User: The target is 2-amino-4-hydroxy-6-hydroxymethyldihydropteridine pyrophosphokinase: MTQHKAFIALGSNLGKPMDNILSALKALNNDSRWQLLAYSSLYGSKPMGPQDQPDYVNAVCSVSTSLPAAELLQALHDIEDAFGRKRVRHWGERTLDLDLLLFDEQQHQSDSLRVPHPGLYERSFVLYPLVEIAADKLLPNGNTAKQQTETLTEEGLDVLICRSDITI

The starting nanobody, numbered sequentially, is: QVQLVESGGGLVQAGGSLRLSCAASGFTFSLYIMAWYRQAPGKQRELVAAIDTDGDTDYADFVKGRFTISRGNAKNTVYLQMNSLSVEDTAVYYCATKPERSRMLSKTYWGQGTQVTVSS

Co-folded model of the target and the binder:
């Protein structure tokens, strides 16, 4: 079975966001469809969309899996679904986002599967956690993850829980 | 390319009704959450109504049952039926969308807006 290395972004800004991210990491660590390889610290950031949203907690992790990218994405969606939605004065938003950022060197460009994730390149709240676990990861645009952050700022991004303090 | 085109705005007397439409293209409509926002002069843009991919809806408190959002997935169109309009509803109304998944990594797409003017 061919093993693939995938990078996953985690995000939550509803309910108890830090608890949601920690629970998601535990769920990923306990799933037999992959092996959790690494995870970042937990970061705080401001939302990108309408300013009536709470601040986010973000992390990045990596896994090794024999699943194809589309099947891994579906498995991540199943985990998101288990965390549910909040019906507030917003868009019926999910309490947890699990986004497939990278899957080996593969490229997929459909609405149902976009890898590399198009949001990867310009988002400090994804790139800085990615650098924490994989600074030398080569992106399809020719930059390493570390080089890509040199076009961004850490301003507004705070480490909330250091990786060394996380127990999963 | 994501495109949202609003129509159905105009001048209406207080107590009247309007139906706004937003035609969408450039994405798989059934995978996207749709919303209406409005912006009056000198005010911030505010949510009016949203409808998710399952058809569940949410409304701002000021709507007070007067507006109904709906979606026609076969026509790639979202609607806002506005009844019992008052002068306070005068604003530019915007259609907006974003994907249901990847919320933290996705941007919101906006239409050009349609003017609604309610006269006393």
């Amino acid at each position: 079975m061919t093993q693939h290395k995938a990078f996953i972004a985690l995000g939550s800004n509803l309910g108890k966001p830090m608890d949601n991210i920690l629970s998601a990491l535990k769920a990923l660590n306990n799933d037999s469809r992959w092996q959790l390889l690494a995870y970042s610290s937990l970061y705080g950031s401001k939302p990108m969309g309408p300013q009536d949203q709470p601040d986010y907690v973000n992390a990045v992790c990596s896994v090794s899996t024999s699943l194809p990218a589309a099947e891994l994405l579906q498995a991540l969606h199943d985990i998101e679904d288990a965390f549910g939605r909040k019906r507030v004065r917003h868009w019926g938003e999910r309490t947890l986002d699990l986004d497939l950022l990278l899957f080996d060197e593969q490229q997929h460009q459909s609405d149902s599967l976009r890898v590399p994730h198009p949001g990867l390149y310009e988002r400090s709240f994804v790139l800085y956690p990615l650098v924490e676990i994989a600074a030398d990861k080569l992106l399809p645009n020719g930059n390493t993850a570390k080089q890509q952050t040199e076009t961004l700022t850490e301003e507004g991004l705070d480490v909330l829980i250091c990786r060394s303090d996380i127990t999963i | 390319q994501v495109q949202l085109v609003e129509s159905g705005g105009g001048l209406v007397q207080a107590g009247g009704s309007l139906r706004l439409s937003c035609a969408a293209s450039g994405f798989t409509f059934s995978l996207y959450i749709m919303a209406w926002y409005r912006q009056a002069p000198g005010k911030q843009r505010e949510l009016v109504a949203a409808i998710d991919t399952d058809g569940d809806t949410d409304y701002a408190d000021f709507v007070k049952g007067r507006f109904t959002i709906s979606r026609g997935n076969a026509k790639n169109t979202v609607y806002l039926q506005m009844n019992s309009l008052s002068v306070e509803d005068t604003a530019v109304y915007y259609c907006a969308t974003k994907p249901e998944r990847s919320r933290m990594l996705s941007k919101t797409y906006w239409g050009q807006g349609t003017q609604v003017t309610v006269s006393s």

All structures and binding changes here are a model's predictions, not measurements.

Does Met104Phe/Thr108Ile leave the binder's affinity intact?

Model: Predicted affinity actually increases, making this the incumbent. In CDR3, Phe104 keeps methionine's contacts with target Gly11, Tyr56 and Asp97, trading the others for Ser12, Asn13 and Arg94. Ile108, like threonine, lies against target Trp91. The aromatic ring or the greasier isoleucine could be helping, but this round cannot separate them.

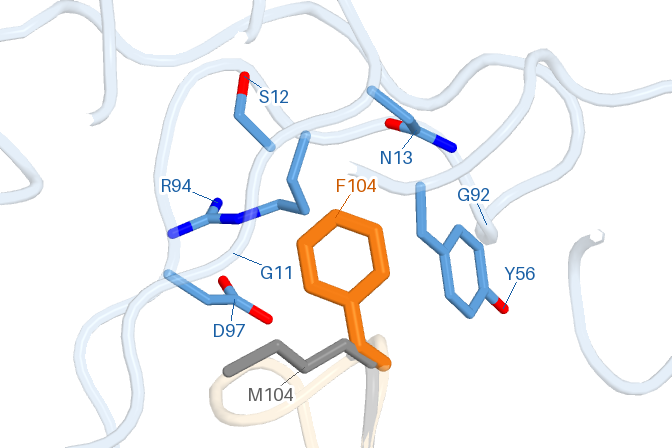
Met104Phe, with the old side chain gray, the new one orange and target residues, including Asn13, Tyr56 and Asp97, blue. In every panel, a dashed line is a polar contact in that particular model; the text follows the consensus of the predictions, so the two can differ.

User: Can I order Asp56Gly/Arg103Pro without worrying about losing binding?

Model: Binding is predicted to improve, and both substitutions carry forward. Binder Arg103 sits near target Arg94, so proline may relieve charge repulsion while resting against Gly92 and Arg94. CDR2 position 56 only grazes the target either way, though binder Asp52 gains a hydrogen bond to target His90. Either substitution could be responsible.

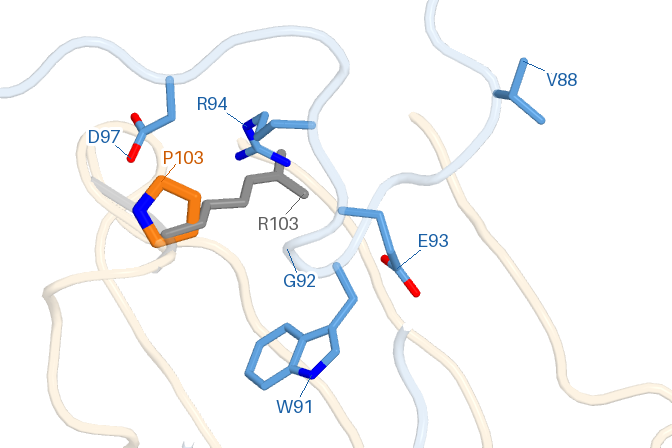
Arg103Pro beside target Gly92, Arg94 and Asp97.

User: Would the Ser102Thr variant bind better or worse than the incumbent?

Model: Far worse, by prediction. Ser102 in CDR3 hydrogen-bonds to target Asp99 and His117, and through its backbone to Asp97. Threonine keeps the hydroxyl, but its extra methyl may not fit. That is an inference, since the variant cannot be placed reliably on the target.

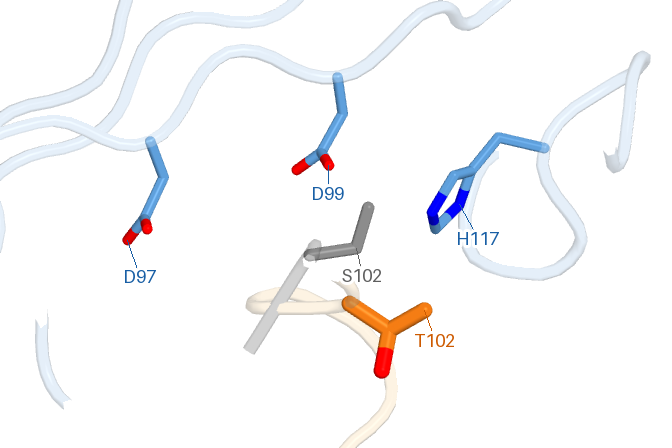
Ser102Thr with target Asp97, Asp99 and His117.

User: Would the binder bind better or worse after Asp52Asn/Lys98Leu?

Model: Much worse, the model suggests, and no dependable complex emerges. In the incumbent, binder Asp52 forms a salt bridge with target Arg87 and a hydrogen bond with His90, while binder Lys98 lies against target Trp91. Each substitution removes a charge, and either could explain the loss.

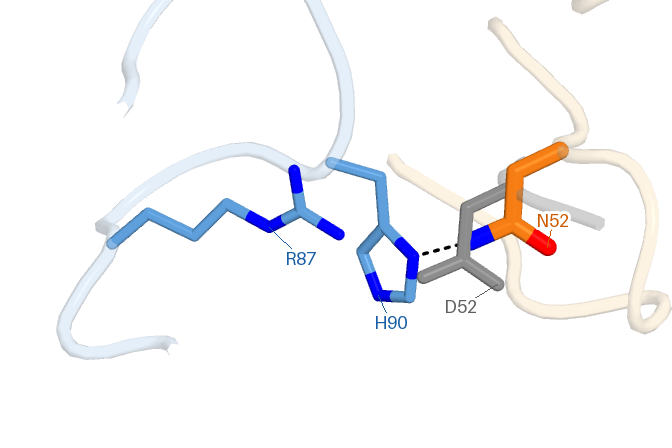
Asp52Asn near target Arg87 and His90.

User: Does Gly56Val/Leu105Phe favour binding or disfavour it?

Model: It disfavours predicted binding, so the incumbent stays. Leu105 in CDR3 nestles among target Asp99, His117, Arg123 and Val126, with a backbone hydrogen bond to Arg123. Phenylalanine reaches only Gly119 and Arg123 in a shifted pose. The ring may be too bulky, though binder Val56, which brushes target Val88, could share the blame.

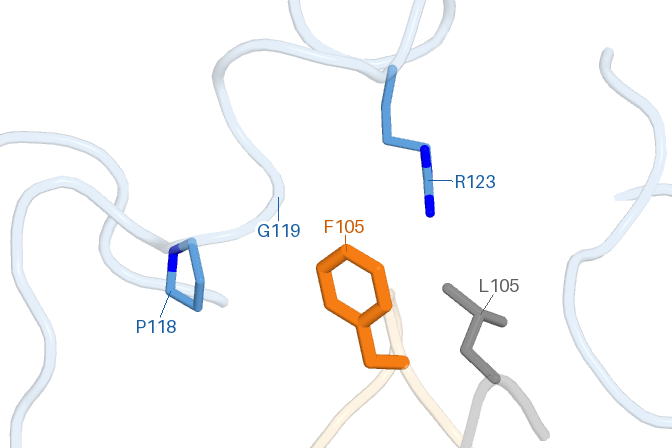
Leu105Phe near target Gly119 and Arg123, with the old binder overlaid on the new pose.

User: Does Ala35Tyr/Ala96Tyr leave affinity intact?

Model: Yes, predicted affinity is about the same, and the pair is not adopted. Both binder alanines touch target Trp91. With tyrosines the binder shifts: Tyr35 in CDR1 hydrogen-bonds to target Glu93, and Tyr96 in CDR3 meets target Pro50. The new contacts may just offset those lost.

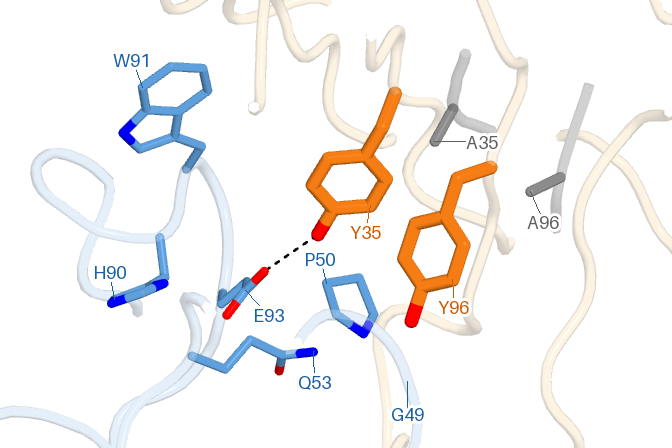
Ala35Tyr/Ala96Tyr around target Pro50, Trp91 and Glu93.

User: Can I order Glu100Asp without risking binding?

Model: Binding is expected to improve, and this becomes the incumbent. Asp100 in CDR3 keeps glutamate's salt bridges to target Arg87 and Arg94 and its backbone hydrogen bond to Arg94. Binder Asp58 gains a hydrogen bond to the backbone of target His90, while binder Asp52 loses its bridge to Arg87. The shorter acid may hold the same partners with less flexibility, but the contacts do not clearly explain the gain.

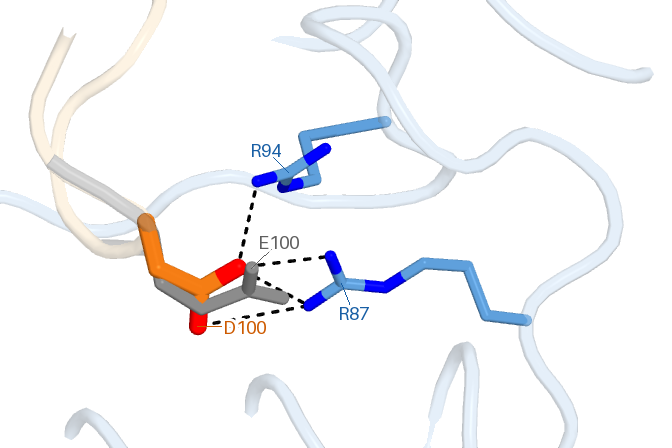
Glu100Asp with target Arg87 and Arg94.

User: Would the Arg101Lys variant bind better or worse than that incumbent?

Model: Far worse in the model, which finds no trustworthy pose. Arg101 in CDR3 leans on target His77 and forms salt bridges with Glu80 and Asp81 on the same helix. Lysine keeps the charge, so arginine's reach and broad guanidinium group probably matter for engaging both acids.

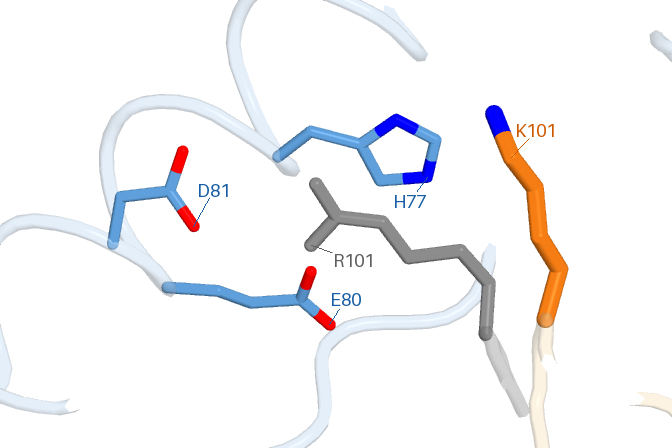
Arg101Lys beside target His77, Glu80 and Asp81.

User: Would binding be better or worse after Ile33Tyr/Gly56Leu?

Model: Much worse, according to the prediction. Tyr33 in CDR1 keeps isoleucine's contact with target Trp91 and adds a hydrogen bond to Arg94, while binder Leu56 finds no stable partner. However, binder Leu47 and Ala50 lose Trp91, and binder Asp52 loses its hydrogen bond to target His90. Bulk at either position may unseat this target loop.

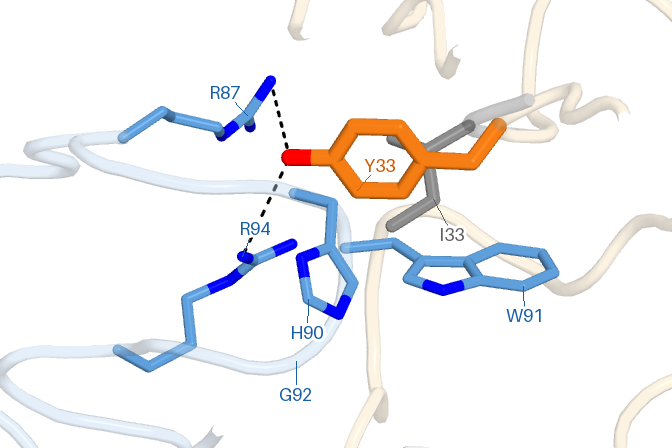
Ile33Tyr near target His90, Trp91 and Arg94.

User: Does Ala96Met/Pro103Asn favour binding or disfavour it?

Model: It strongly disfavours modelled binding. Binder Met96 still touches target Trp91, and Asn103 swaps proline's packing against target Gly92, Arg94 and Asp97 for hydrogen bonds to Glu93 and Asp97. The pose moves, and binder Ile33 and Ala35 lose Trp91. The new bonds apparently cannot repay the lost packing, whichever substitution causes the move.

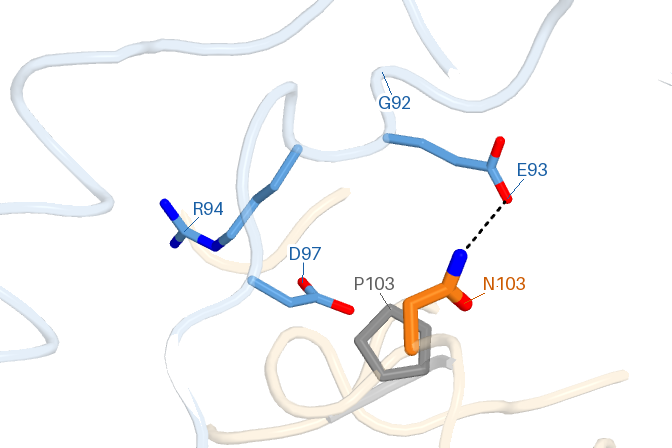
Pro103Asn with target Gly92, Glu93, Arg94 and Asp97.

User: Does Pro103Arg/Phe104Met leave affinity intact?

Model: No, predicted affinity drops sharply. Both binder positions revert to their starting residues. Arg103 hydrogen-bonds to target Asn13 and Tyr56, and Met104 regains its original contacts but lacks phenylalanine's with target Ser12, Asn13 and Arg94. The binder shifts, and its framework Tyr37 loses target Pro50 and target Asp52. This supports Pro103 and Phe104 as a pair, without ranking them.

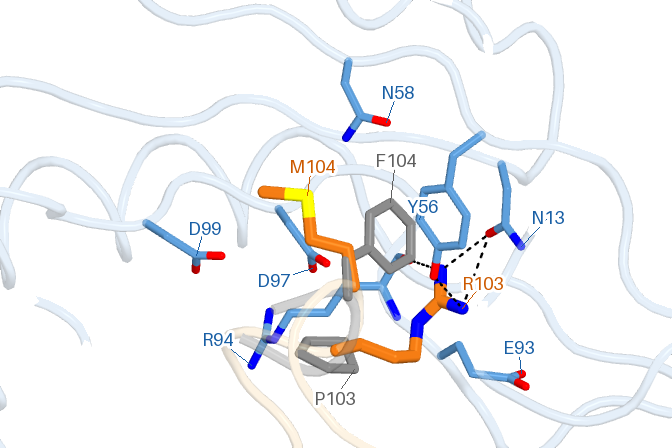
Pro103Arg/Phe104Met among target Asn13, Tyr56, Arg94 and Asp97.

User: Can I order Ile33Phe without worrying about binding?

Model: No, binding is predicted to fall steeply. Binder Ile33 touches only target Trp91, whereas phenylalanine also reaches Arg87 and Arg94. Yet binder Leu47 loses Trp91, and binder Tyr37 again loses target Pro50 and Asp52. As with tyrosine here, a ring seems to gain local contacts at the framework's expense.

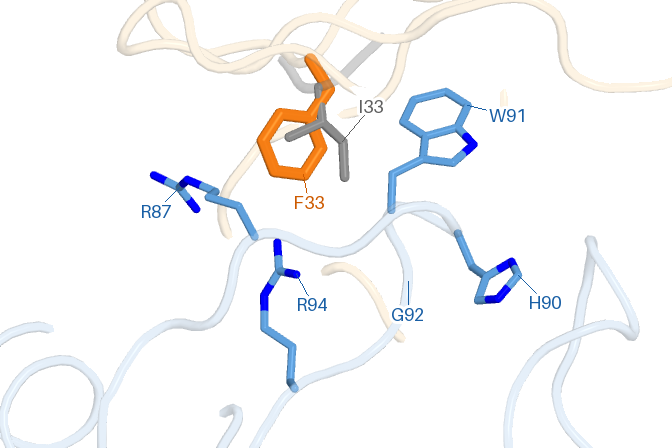
Ile33Phe against target Arg87, Trp91 and Arg94.

User: Would Gly56Leu alone bind better or worse than the incumbent?

Model: Far worse, as computed. Binder Gly56 skims target His90, and leucine only skims Arg87 and Val88. Nearby, binder Asp52 loses His90 and binder Ala50 loses target Trp91. Glycine may give CDR2 the room or backbone shape it needs, which fits the rounds involving aspartate and valine here.

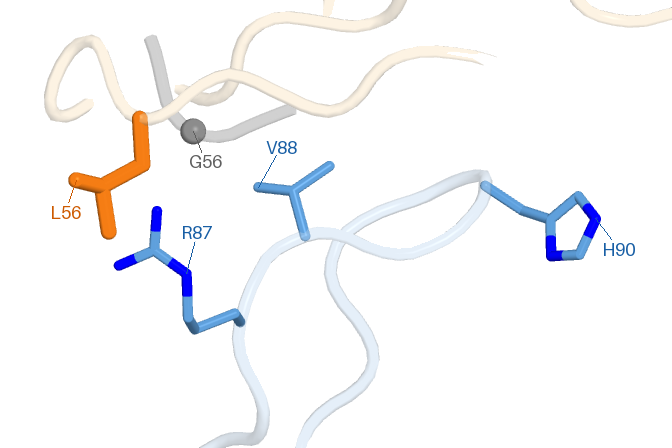
Gly56Leu near target Arg87, Val88 and His90.

User: Would the binder do better or worse after Lys98Asp?

Model: Predicted binding is much worse, with no reliable placement on the target. Binder Lys98 lies against target Trp91, and a long, positive side chain generally suits an aromatic ring. Aspartate is short and negative. The earlier leucine also lacks the charge and some reach, so either property may matter.

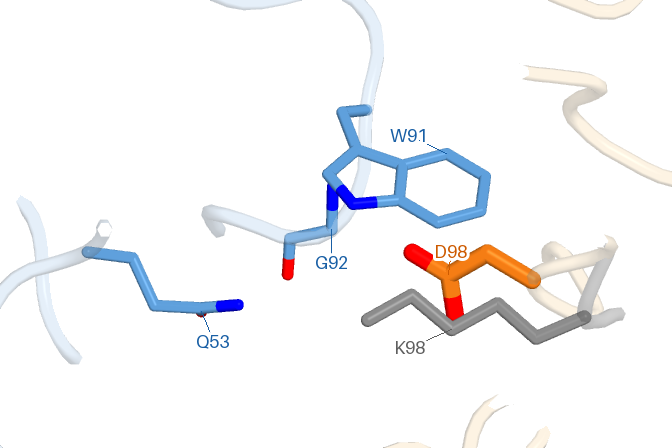
Lys98Asp near target Gln53, Trp91 and Gly92, with the variant overlaid on the incumbent's pose.

User: Does Ile33Gln/Pro103Tyr favour binding or disfavour it?

Model: It heavily disfavours binding in the prediction. Binder Gln33 still touches target Trp91, while Tyr103 exchanges proline's contacts for packing and a hydrogen bond with target Glu93. The pose shifts, costing binder Tyr37 and Leu47 contacts. Every replacement of Pro103 accompanies such a shift, suggesting that proline shapes CDR3, although none is tested alone.

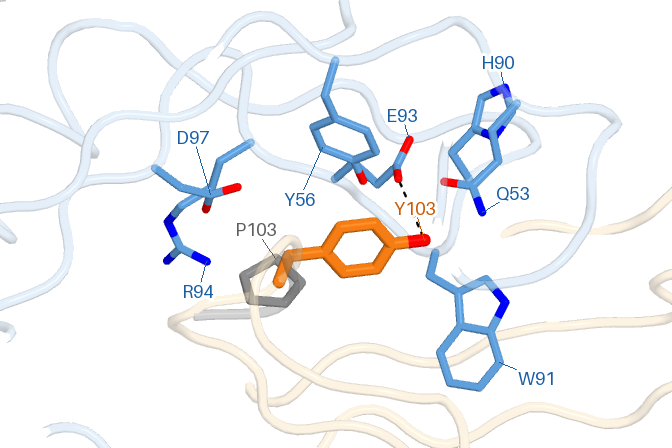
Pro103Tyr near target Glu93, Arg94 and Asp97.

User: Which design is best overall, and what does this target want?

Model: The best carries Asp56Gly/Glu100Asp/Arg103Pro/Met104Phe/Thr108Ile and is predicted to bind far better than the start, with a confidently modelled interface.

Its sequence is: QVQLVESGGGLVQAGGSLRLSCAASGFTFSLYIMAWYRQAPGKQRELVAAIDTDGGTDYADFVKGRFTISRGNAKNTVYLQMNSLSVEDTAVYYCATKPDRSPFLSKIYWGQGTQVTVSS

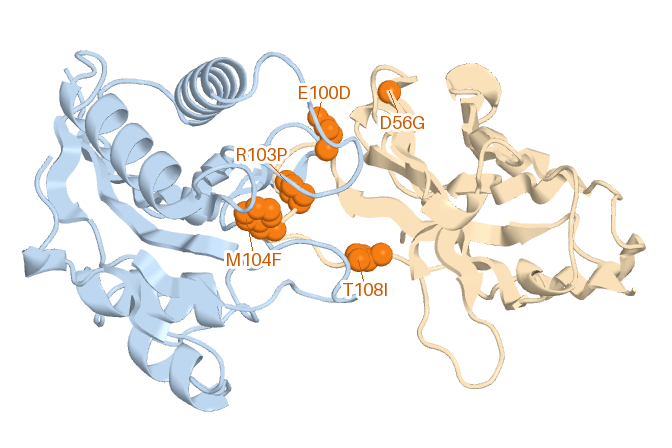
The final complex, with the target pale blue, the binder pale orange and the substituted side chains as orange spheres.

The predictions favour a snug cradle for target Trp91, made of binder Ile33, Ala35, Tyr37, Leu47, Ala50, Ala96, Lys98 and Ile108. Position 33 does best with a branched aliphatic side chain and 98 with lysine, while tyrosines at 35 and 96 together are tolerated without gain. Glycine at 56 appears to help CDR2 meet target His90.

Along CDR3, they favour a short acid at 100 for target Arg87 and Arg94, arginine at 101 for Glu80 and Asp81, and serine at 102 for Asp99 and His117. Proline, phenylalanine and leucine at 103 to 105 supply packing, though their evidence comes from paired substitutions.

They argue against rings at 33, bulk at 56, an acid at 98, and even the conservative Arg101Lys and Ser102Thr. Extra local contacts bring no predicted gain when they loosen the hold on target Trp91.